# Talking through substitutions on a nanobody against an Alpha fucosidase A-like domain

The target is the Alpha fucosidase A-like C-terminal domain-containing protein from Spirosoma telluris.

Target sequence: MLLQSQGDAIELLPALPVDLPHGNIKGICARGGFVLNFNWKNDTLDRVEVTSKAGGVCRLQYHNKIIEINTVKGGTYYFDGMLKKV

Starting nanobody, numbered sequentially from its first residue: QVQLVESGGGSVQAGGSLRLSCAASGSVSSIRAVGWFRQAPGKEREGVAALLLSSRYPYYADSVKGRFTVSLDNAKNTVYLQMNSLKPEDTALYYCAALRTSEIDLDNPEEYDYWGQGTQVTVSA

Folding the sequences together gives this model.
């Protein structure tokens, strides 16, 4: 499971397989009208891009980190592997 | 500055319940999130639960999910931790901590800006 958005937060890499230490996903849709591009290296999240098609609150979760951002319609937002805005 | 005061700790038998309170005073409008941490004797402080204040969005560690609930009483500037189905392994000194950002990290206590003094919770078999 590389992304899960069943709840109110977008969970990145909730079940990353050990035999897939590097990867890249583009154009994955999440609840709330968010489109994500993200990659990982050495089993660890590296970069995340979120495009907000509808605006509104976006919550990203990776491990025990959660961030919440207010997005505008059409906005694009960038984060590193620690979910710090870049 | 913000001061945090925990209360509601005590002793309870396994299966029981307690509600902890974290009352905030001072510059409370600057706080964006509150976390609950606990530290058992001889162990490192661990994150238990957190709440993003504006959205009321809760987050829980796996060990307490389904048993603990966080909530906010905005009129009292108080965050609660309702602890149900308590187990002996929940015995610890419980702290609340506050952040001026909406960037919760339960694995990283050093990122929290303000801390309370703690309240003891003891769960007997």
């Amino acid at each position: 499971m590389l992304l899960q958005s069943q709840g109110d937060a977008i969970e990145l890499l909730p079940a990353l397989p050990v035999d897939l230490p590097h990867g890249n996903i583009k154009g994955i849709c999440a609840r709330g009208g968010f489109v994500l591009n993200f990659n990982w290296k050495n089993d660890t999240l590296d970069r995340v891009e979120v495009t907000s098609k509808a605006g509104g609150v976006c919550r990203l979760q990776y491990h025990n980190k959660i961030i919440e951002i207010n997005t505008v319609k059409g906005g694009t937002y960038y984060f590193d592997g620690m979910l710090k805005k870049v | 500055q913000v001061q945090l005061v925990e209360s509601g700790g005590g002793s309870v038998q396994a299966g029981g319940s307690l509600r902890l309170s974290c009352a905030a005073s001072g510059s409370v409008s600057s706080i964006r999130a509150v976390g609950w941490f606990r530290q058992a004797p001889g162990k490192e402080r661990e994150g238990v639960a957190a709440l993003l204040l504006s959205s009321r969005y809760p987050y829980y560690a796996d060990s307490v999910k389904g048993r603990f609930t966080v909530s906010l009483d905005n009129a009292k500037n108080t965050v609660y931790l309702q602890m149900n189905s308590l187990k002996p392994e929940d015995t610890a000194l419980y702290y609340c901590a506050a952040l001026r950002t909406s960037e919760i990290d339960l694995d990283n206590p050093e990122e929290y800006d303000y801390w309370g003094q703690g309240t003891q919770v003891t769960v007997s078999a």

Everything here is computed, not measured: the structures are predictions, and each outcome is judged from the predicted binding interface.

## S55M

We begin in CDR2 of the binder, at S55, whose side chain hydrogen-bonds to E68, a strand residue of the target. The substitution puts methionine there.

Computed for S55M: much weaker binding to the target. The best design so far remains the starting one. The model does not settle on a reliable placement for this variant, so there are no new contacts to read. A likely factor is that methionine has no hydroxyl to take over serine's bond to E68.

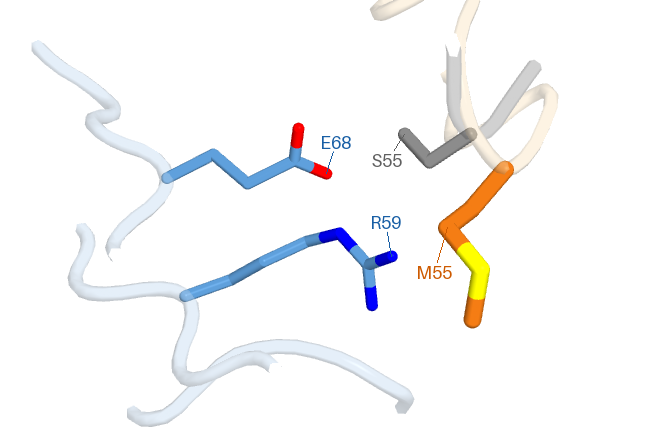
Close-up of S55M with target residues R59 and E68; the old side chain is gray, the new one orange and the target blue. Only one of the repeated predictions is pictured each time, with dashes for its possible hydrogen bonds; the text counts only contacts that most of the models share.

## S55G

Same position, same starting point: the binder's S55 and its hydrogen bond to the target's E68. Now glycine replaces serine, leaving no side chain at all.

Owing to S55G, the complex is predicted to weaken, and the starting design is kept. Again the predicted pose is too uncertain to interpret contact by contact. The simplest inference is that the hydrogen bond goes when the hydroxyl goes.

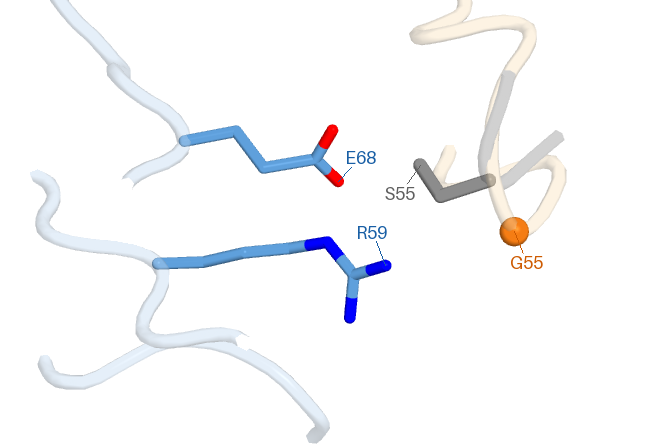
Close-up of S55G with target residues R59 and E68.

## Y57E

Two residues along CDR2 is the binder's Y57. Its ring lies against three target residues: D8 in a loop, and R59 and I66 in strands. The substitution is glutamate, which trades the ring for a negative charge.

Predicted binding affinity following Y57E turns out lower, so the starting design stands. The variant's placement is unreliable, and its contacts can't be listed. Glutamate lacks the broad aromatic surface that covers this patch, which probably matters here.

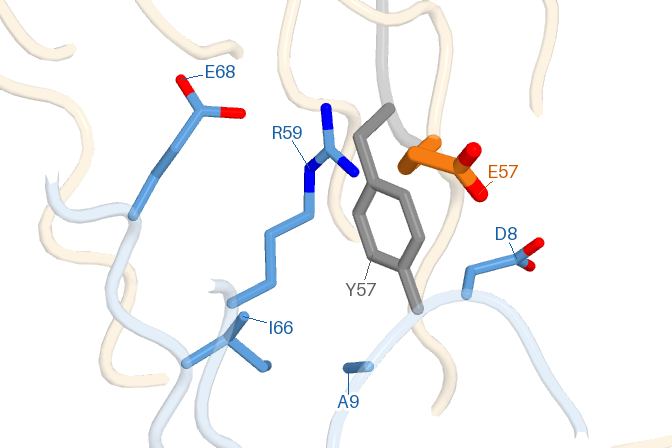
Close-up of Y57E with target residues D8, A9, R59, I66 and E68.

## D107P

Over to CDR3. The binder's D107 hydrogen-bonds to N64, a loop residue of the target, and also sits against it. Here proline comes in.

The predicted affinity shows a steep decline from the best design so far, and D107 is retained. No trustworthy pose comes out for the variant. Proline's side chain has no polar group to replace the aspartate's bond to N64, and that may be part of the trouble.

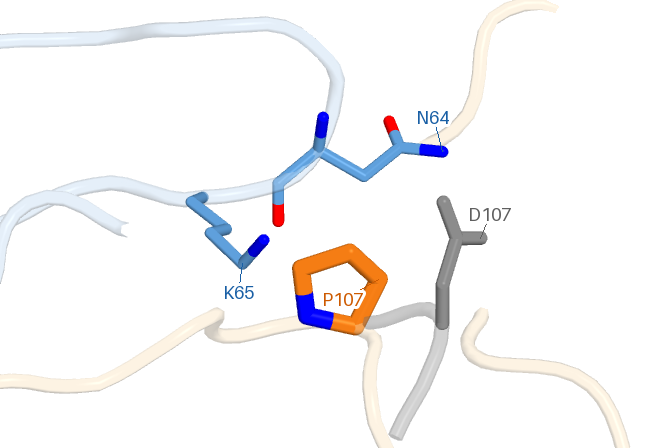
Close-up of D107P, laid onto the earlier design's pose, with target residues N64 and K65.

## D105Q

Still in CDR3, the binder's D105 lies against the target's K65, a negative side chain beside a positive one. Glutamine is polar too, but it carries no charge.

After D105Q, the predicted affinity for the target is far lower, and the substitution is dropped. The model can't place this variant with confidence. A reasonable inference is that losing the negative charge next to K65 costs something.

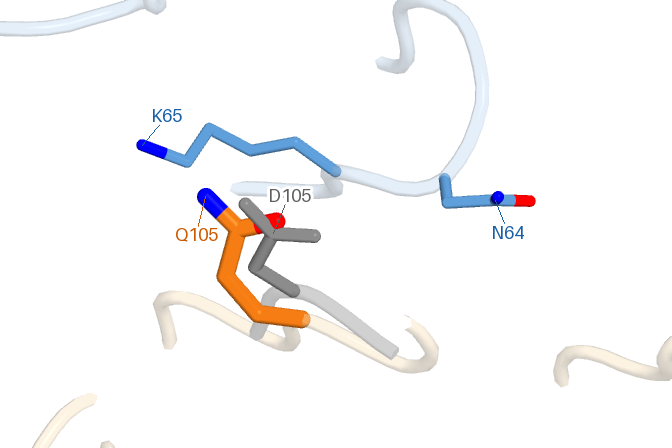
Close-up of D105Q with target residues N64 and K65.

## L106I

Next door is the binder's L106. Its backbone hydrogen-bonds with the backbone of the target's N64, and its side chain rests on that same residue. Isoleucine has the same atoms as leucine, but branches closer to the backbone.

Computed for L106I: weaker binding to the target. The starting design carries on. The pose is not dependable, so we can't see which contact suffers. Since the two side chains are equally greasy, shape is the likelier issue.

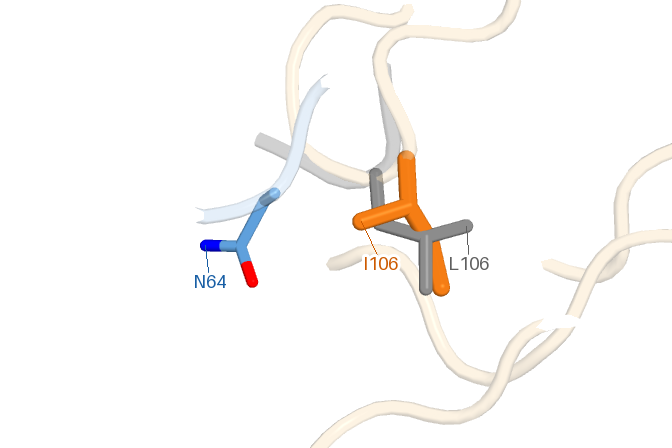
Close-up of L106I with target residue N64.

## S55Q

Back to CDR2, and to the binder's S55 with its hydrogen bond to the target's E68. This time the newcomer is glutamine, longer than serine and still able to hydrogen-bond.

Owing to S55Q, the complex stays about as strong as before, by prediction. With no gain, the starting design is kept. Q55 itself only grazes the target's V57 and R59. Its neighbors rearrange, though: the binder's S54 now hydrogen-bonds to E68, L52 reaches I66, and Y57 adds A9. S54 plausibly stands in for the bond that S55 gave up.

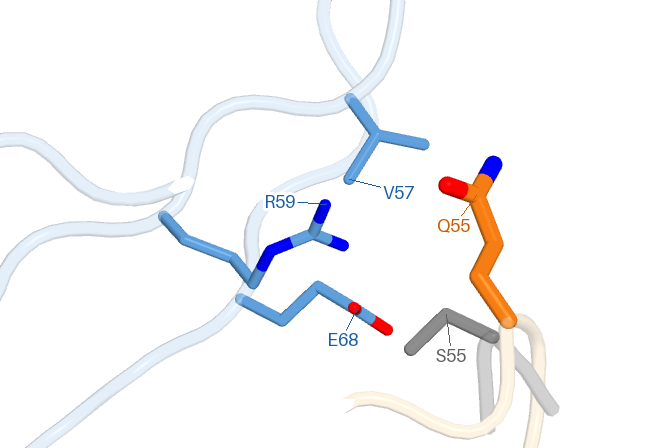
Close-up of S55Q with target residues V57, R59 and E68.

## L52R

The binder's L52, also in CDR2, packs against the target's E68. Arginine offers a positive charge close to that negative residue, which looks tempting on paper.

Predicted binding affinity following L52R turns out much lower, and leucine stays. The model gives no firm placement, so we can't tell whether R52 ever pairs with E68. It may be that a long, charged side chain simply doesn't suit a spot where a compact greasy one sits.

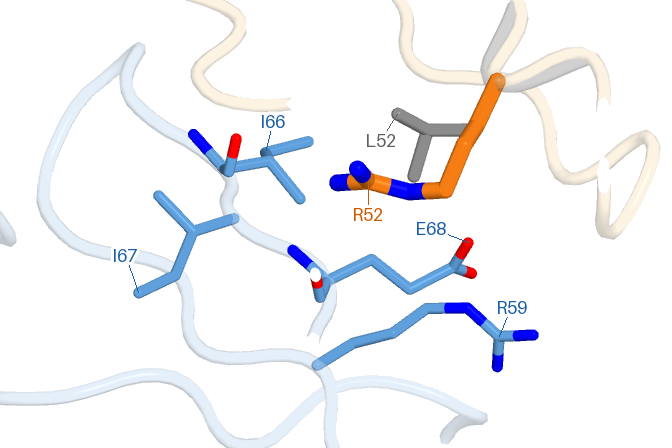
Close-up of L52R, laid onto the earlier design's pose, with target residues R59, I66, I67 and E68.

## L52H

Same leucine, same packing against the target's E68. The substitution is histidine: a ring, smaller than arginine's side chain, but polar.

The prediction is again a decline from the best design so far, and L52 is retained. The variant's pose is too doubtful to yield contacts. Histidine is less greasy than leucine, which may be why it fits poorly here.

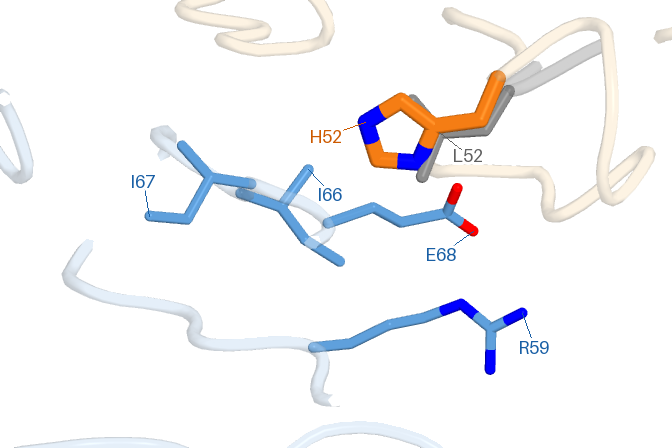
Close-up of L52H with target residues R59, I66, I67 and E68.

## Y57L

We return to the binder's Y57, which covers the target's D8, R59 and I66. Leucine keeps the greasy character but gives up the ring.

After Y57L, the predicted affinity for the target is lower, and the starting design holds its place. This time the contacts are readable. L57 still touches D8 and R59 but no longer I66. Nearby, the binder's Y59 loses its packing on Q61 and its hydrogen bonds to Q61 and to the backbone of H63. Leucine's smaller surface probably explains the lost reach to I66.

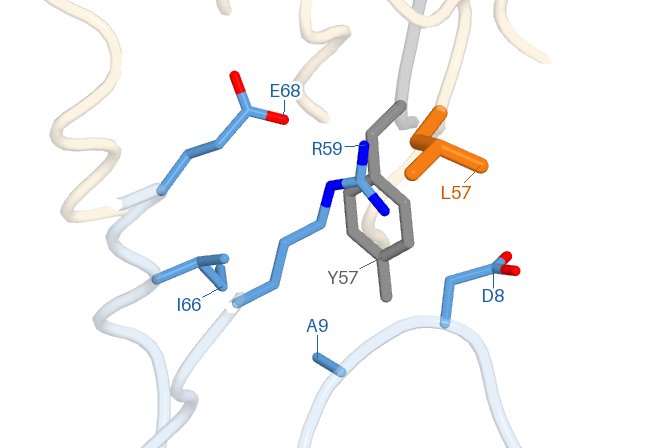
Close-up of Y57L with target residues D8, A9, R59, I66 and E68.

## Y57N

The binder's Y57 once more, against the target's D8, R59 and I66. Asparagine is small and polar, with no ring.

Computed for Y57N: weaker binding to the target. The starting design continues. There is no pose solid enough to describe. The inference is a familiar one: a short polar side chain can't cover the patch that tyrosine covers.

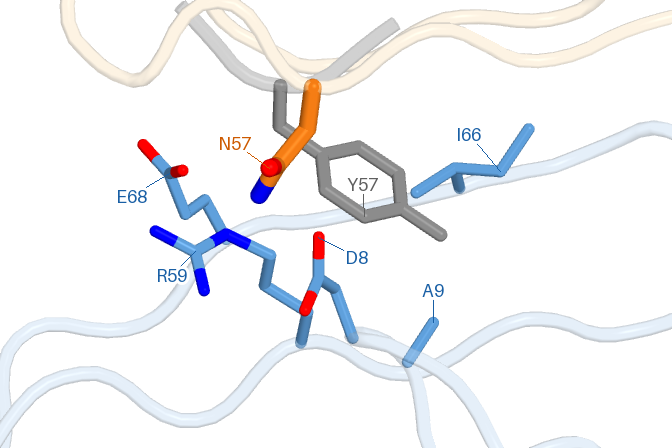
Close-up of Y57N with target residues D8, A9, R59, I66 and E68.

## Y57F

One more substitution at the binder's Y57, with the same three target neighbors, D8, R59 and I66. Phenylalanine keeps the ring and removes only the hydroxyl.

Owing to Y57F, the complex is predicted to strengthen, and this variant becomes the best design so far. F57 keeps all three contacts. Y59 loses its packing on Q61 and its hydrogen bond to the backbone of H63, so the contacts don't explain the gain. What we can say is that the hydroxyl of Y57 made no hydrogen bond to the target, so dropping it gives up none.

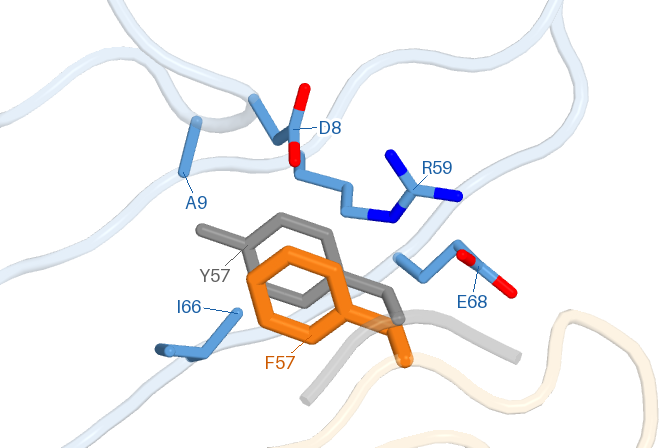
Close-up of Y57F with target residues D8, A9, R59, I66 and E68.

## D107E

With F57 in place, we go back to CDR3 and the binder's D107, which hydrogen-bonds to and packs against the target's N64. Glutamate keeps the charge and is one carbon longer.

Predicted binding affinity following D107E turns out far lower, so the Y57F design stays. Yet E107 keeps both contacts with N64. Y59 swaps its hydrogen bond to Q61 for packing there and bonds to the backbone of H63, while S102 now packs on E68. The contacts don't account for so large a drop; the extra length may be poorly tolerated.

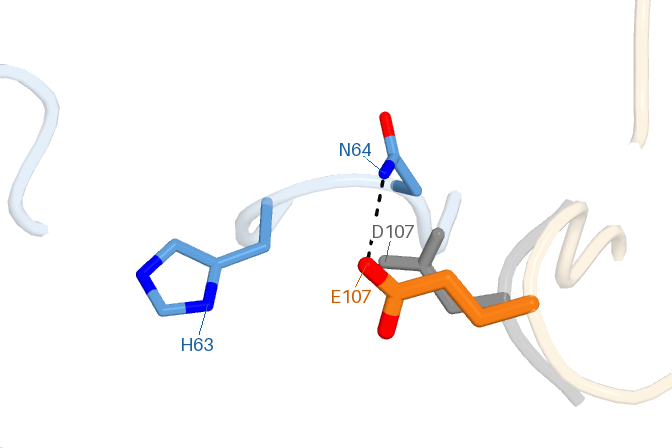
Close-up of D107E with target residues H63 and N64.

## Y59F

Now the binder's Y59 in CDR2. In the best design so far, it hydrogen-bonds to the target's Q61 and N64 and packs on N64 and I66. Phenylalanine can't make those hydrogen bonds.

The prediction is an improvement over the best design so far, and Y59F is carried forward alongside Y57F. F59 now packs on Q61, N64, K65 and I66, and the binder's L106 regains packing on N64. Wider packing of the ring seems to make up for the lost hydrogen bonds.

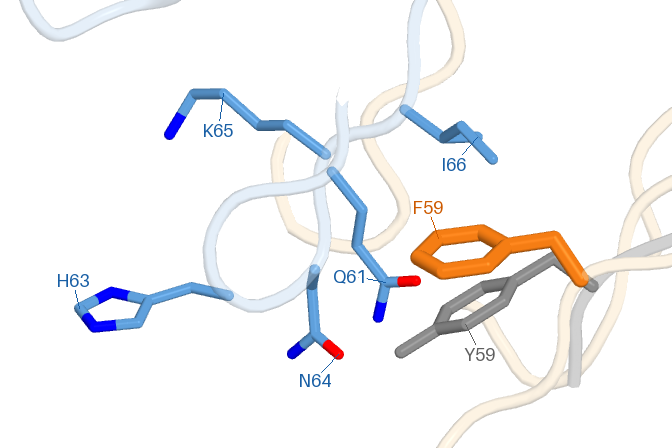
Close-up of Y59F with target residues Q61, H63, N64, K65 and I66.

## I104M

In CDR3, the binder's I104 pairs backbone to backbone with the target's I66 and packs its side chain on it. Methionine is also greasy, but longer and more flexible.

After I104M, the predicted affinity for the target is much lower, and I104 stays. M104 keeps both contacts with I66. E103 gains a salt bridge with K65, while F59 loses its packing on K65. That list doesn't explain the size of the fall; a less snug fit of the flexible chain is only a guess.

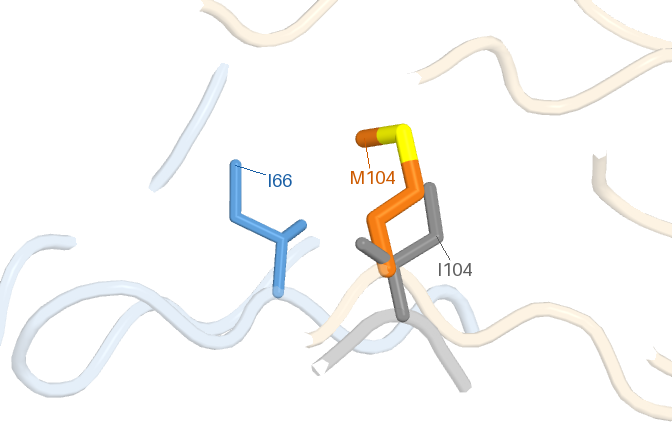
Close-up of I104M with target residue I66.

## S102N

The binder's S102, at the edge of the CDR3 contacts, bonds backbone to backbone with the target's E68. Asparagine brings a larger polar side chain.

Computed for S102N: essentially unaltered binding to the target. The best design so far keeps its serine. The backbone bond survives, and N102 adds packing on E68. As the backbone makes the main contact, the side chain probably matters less.

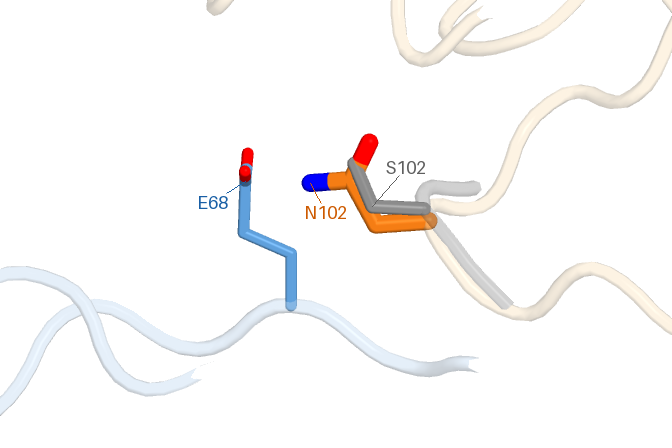
Close-up of S102N with target residue E68.

## F57Y

Last, the binder's F57, packed on the target's D8, R59 and I66. This substitution restores tyrosine, now with F59 beside it.

Owing to F57Y, the complex is predicted to stay about as strong as before, and F57 is kept. Y57 holds the same three contacts and adds A9. The ring is present either way, which likely explains the small difference.

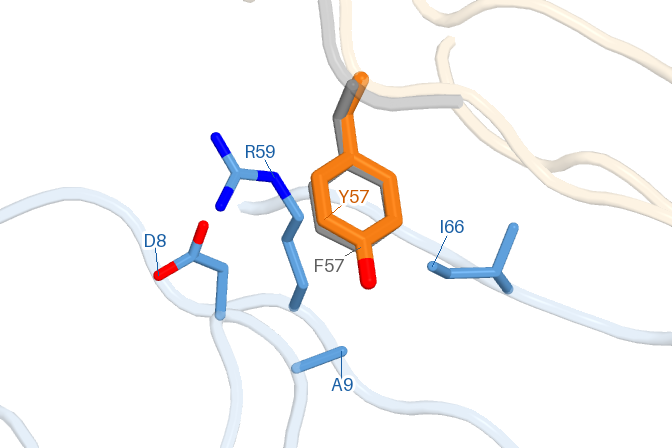
Close-up of F57Y with target residues D8, A9, R59 and I66.

## The overall best

The best design overall carries two substitutions, Y57F and Y59F, and is predicted to bind far better than the starting nanobody.

Final nanobody: QVQLVESGGGSVQAGGSLRLSCAASGSVSSIRAVGWFRQAPGKEREGVAALLLSSRFPFYADSVKGRFTVSLDNAKNTVYLQMNSLKPEDTALYYCAALRTSEIDLDNPEEYDYWGQGTQVTVSA

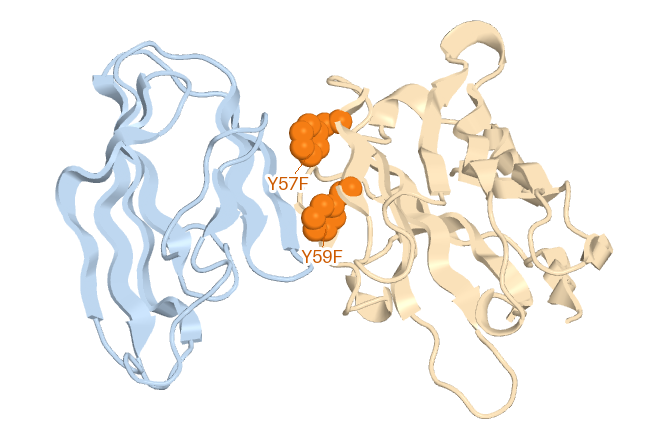
The whole final complex, target pale blue and binder pale orange, with the side chains that differ from the start as orange spheres.

## What this target wants from a binder

The predictions favor an aromatic patch in CDR2. Position 57 needs a ring over D8, R59 and I66: glutamate, asparagine and leucine all fall short. Phenylalanine beats tyrosine there when Y59 is its neighbor, but the two are about equal beside F59. At position 59, phenylalanine is favored for packing across Q61, N64, K65 and I66, though it is the only replacement tried.

Around E68, keep leucine at 52 and avoid arginine or histidine. At 55, serine or glutamine is acceptable; methionine and glycine are not favored.

CDR3 is less forgiving. Keep aspartate at 105, by K65, and at 107, by N64, where even glutamate is predicted to do badly. Keep L106 and I104 too, since close greasy relatives lose out. Position 102 has more freedom, at least for asparagine. E103 and E111, which form salt bridges with K84 in the final model, are untested, but their negative charge suits that lysine.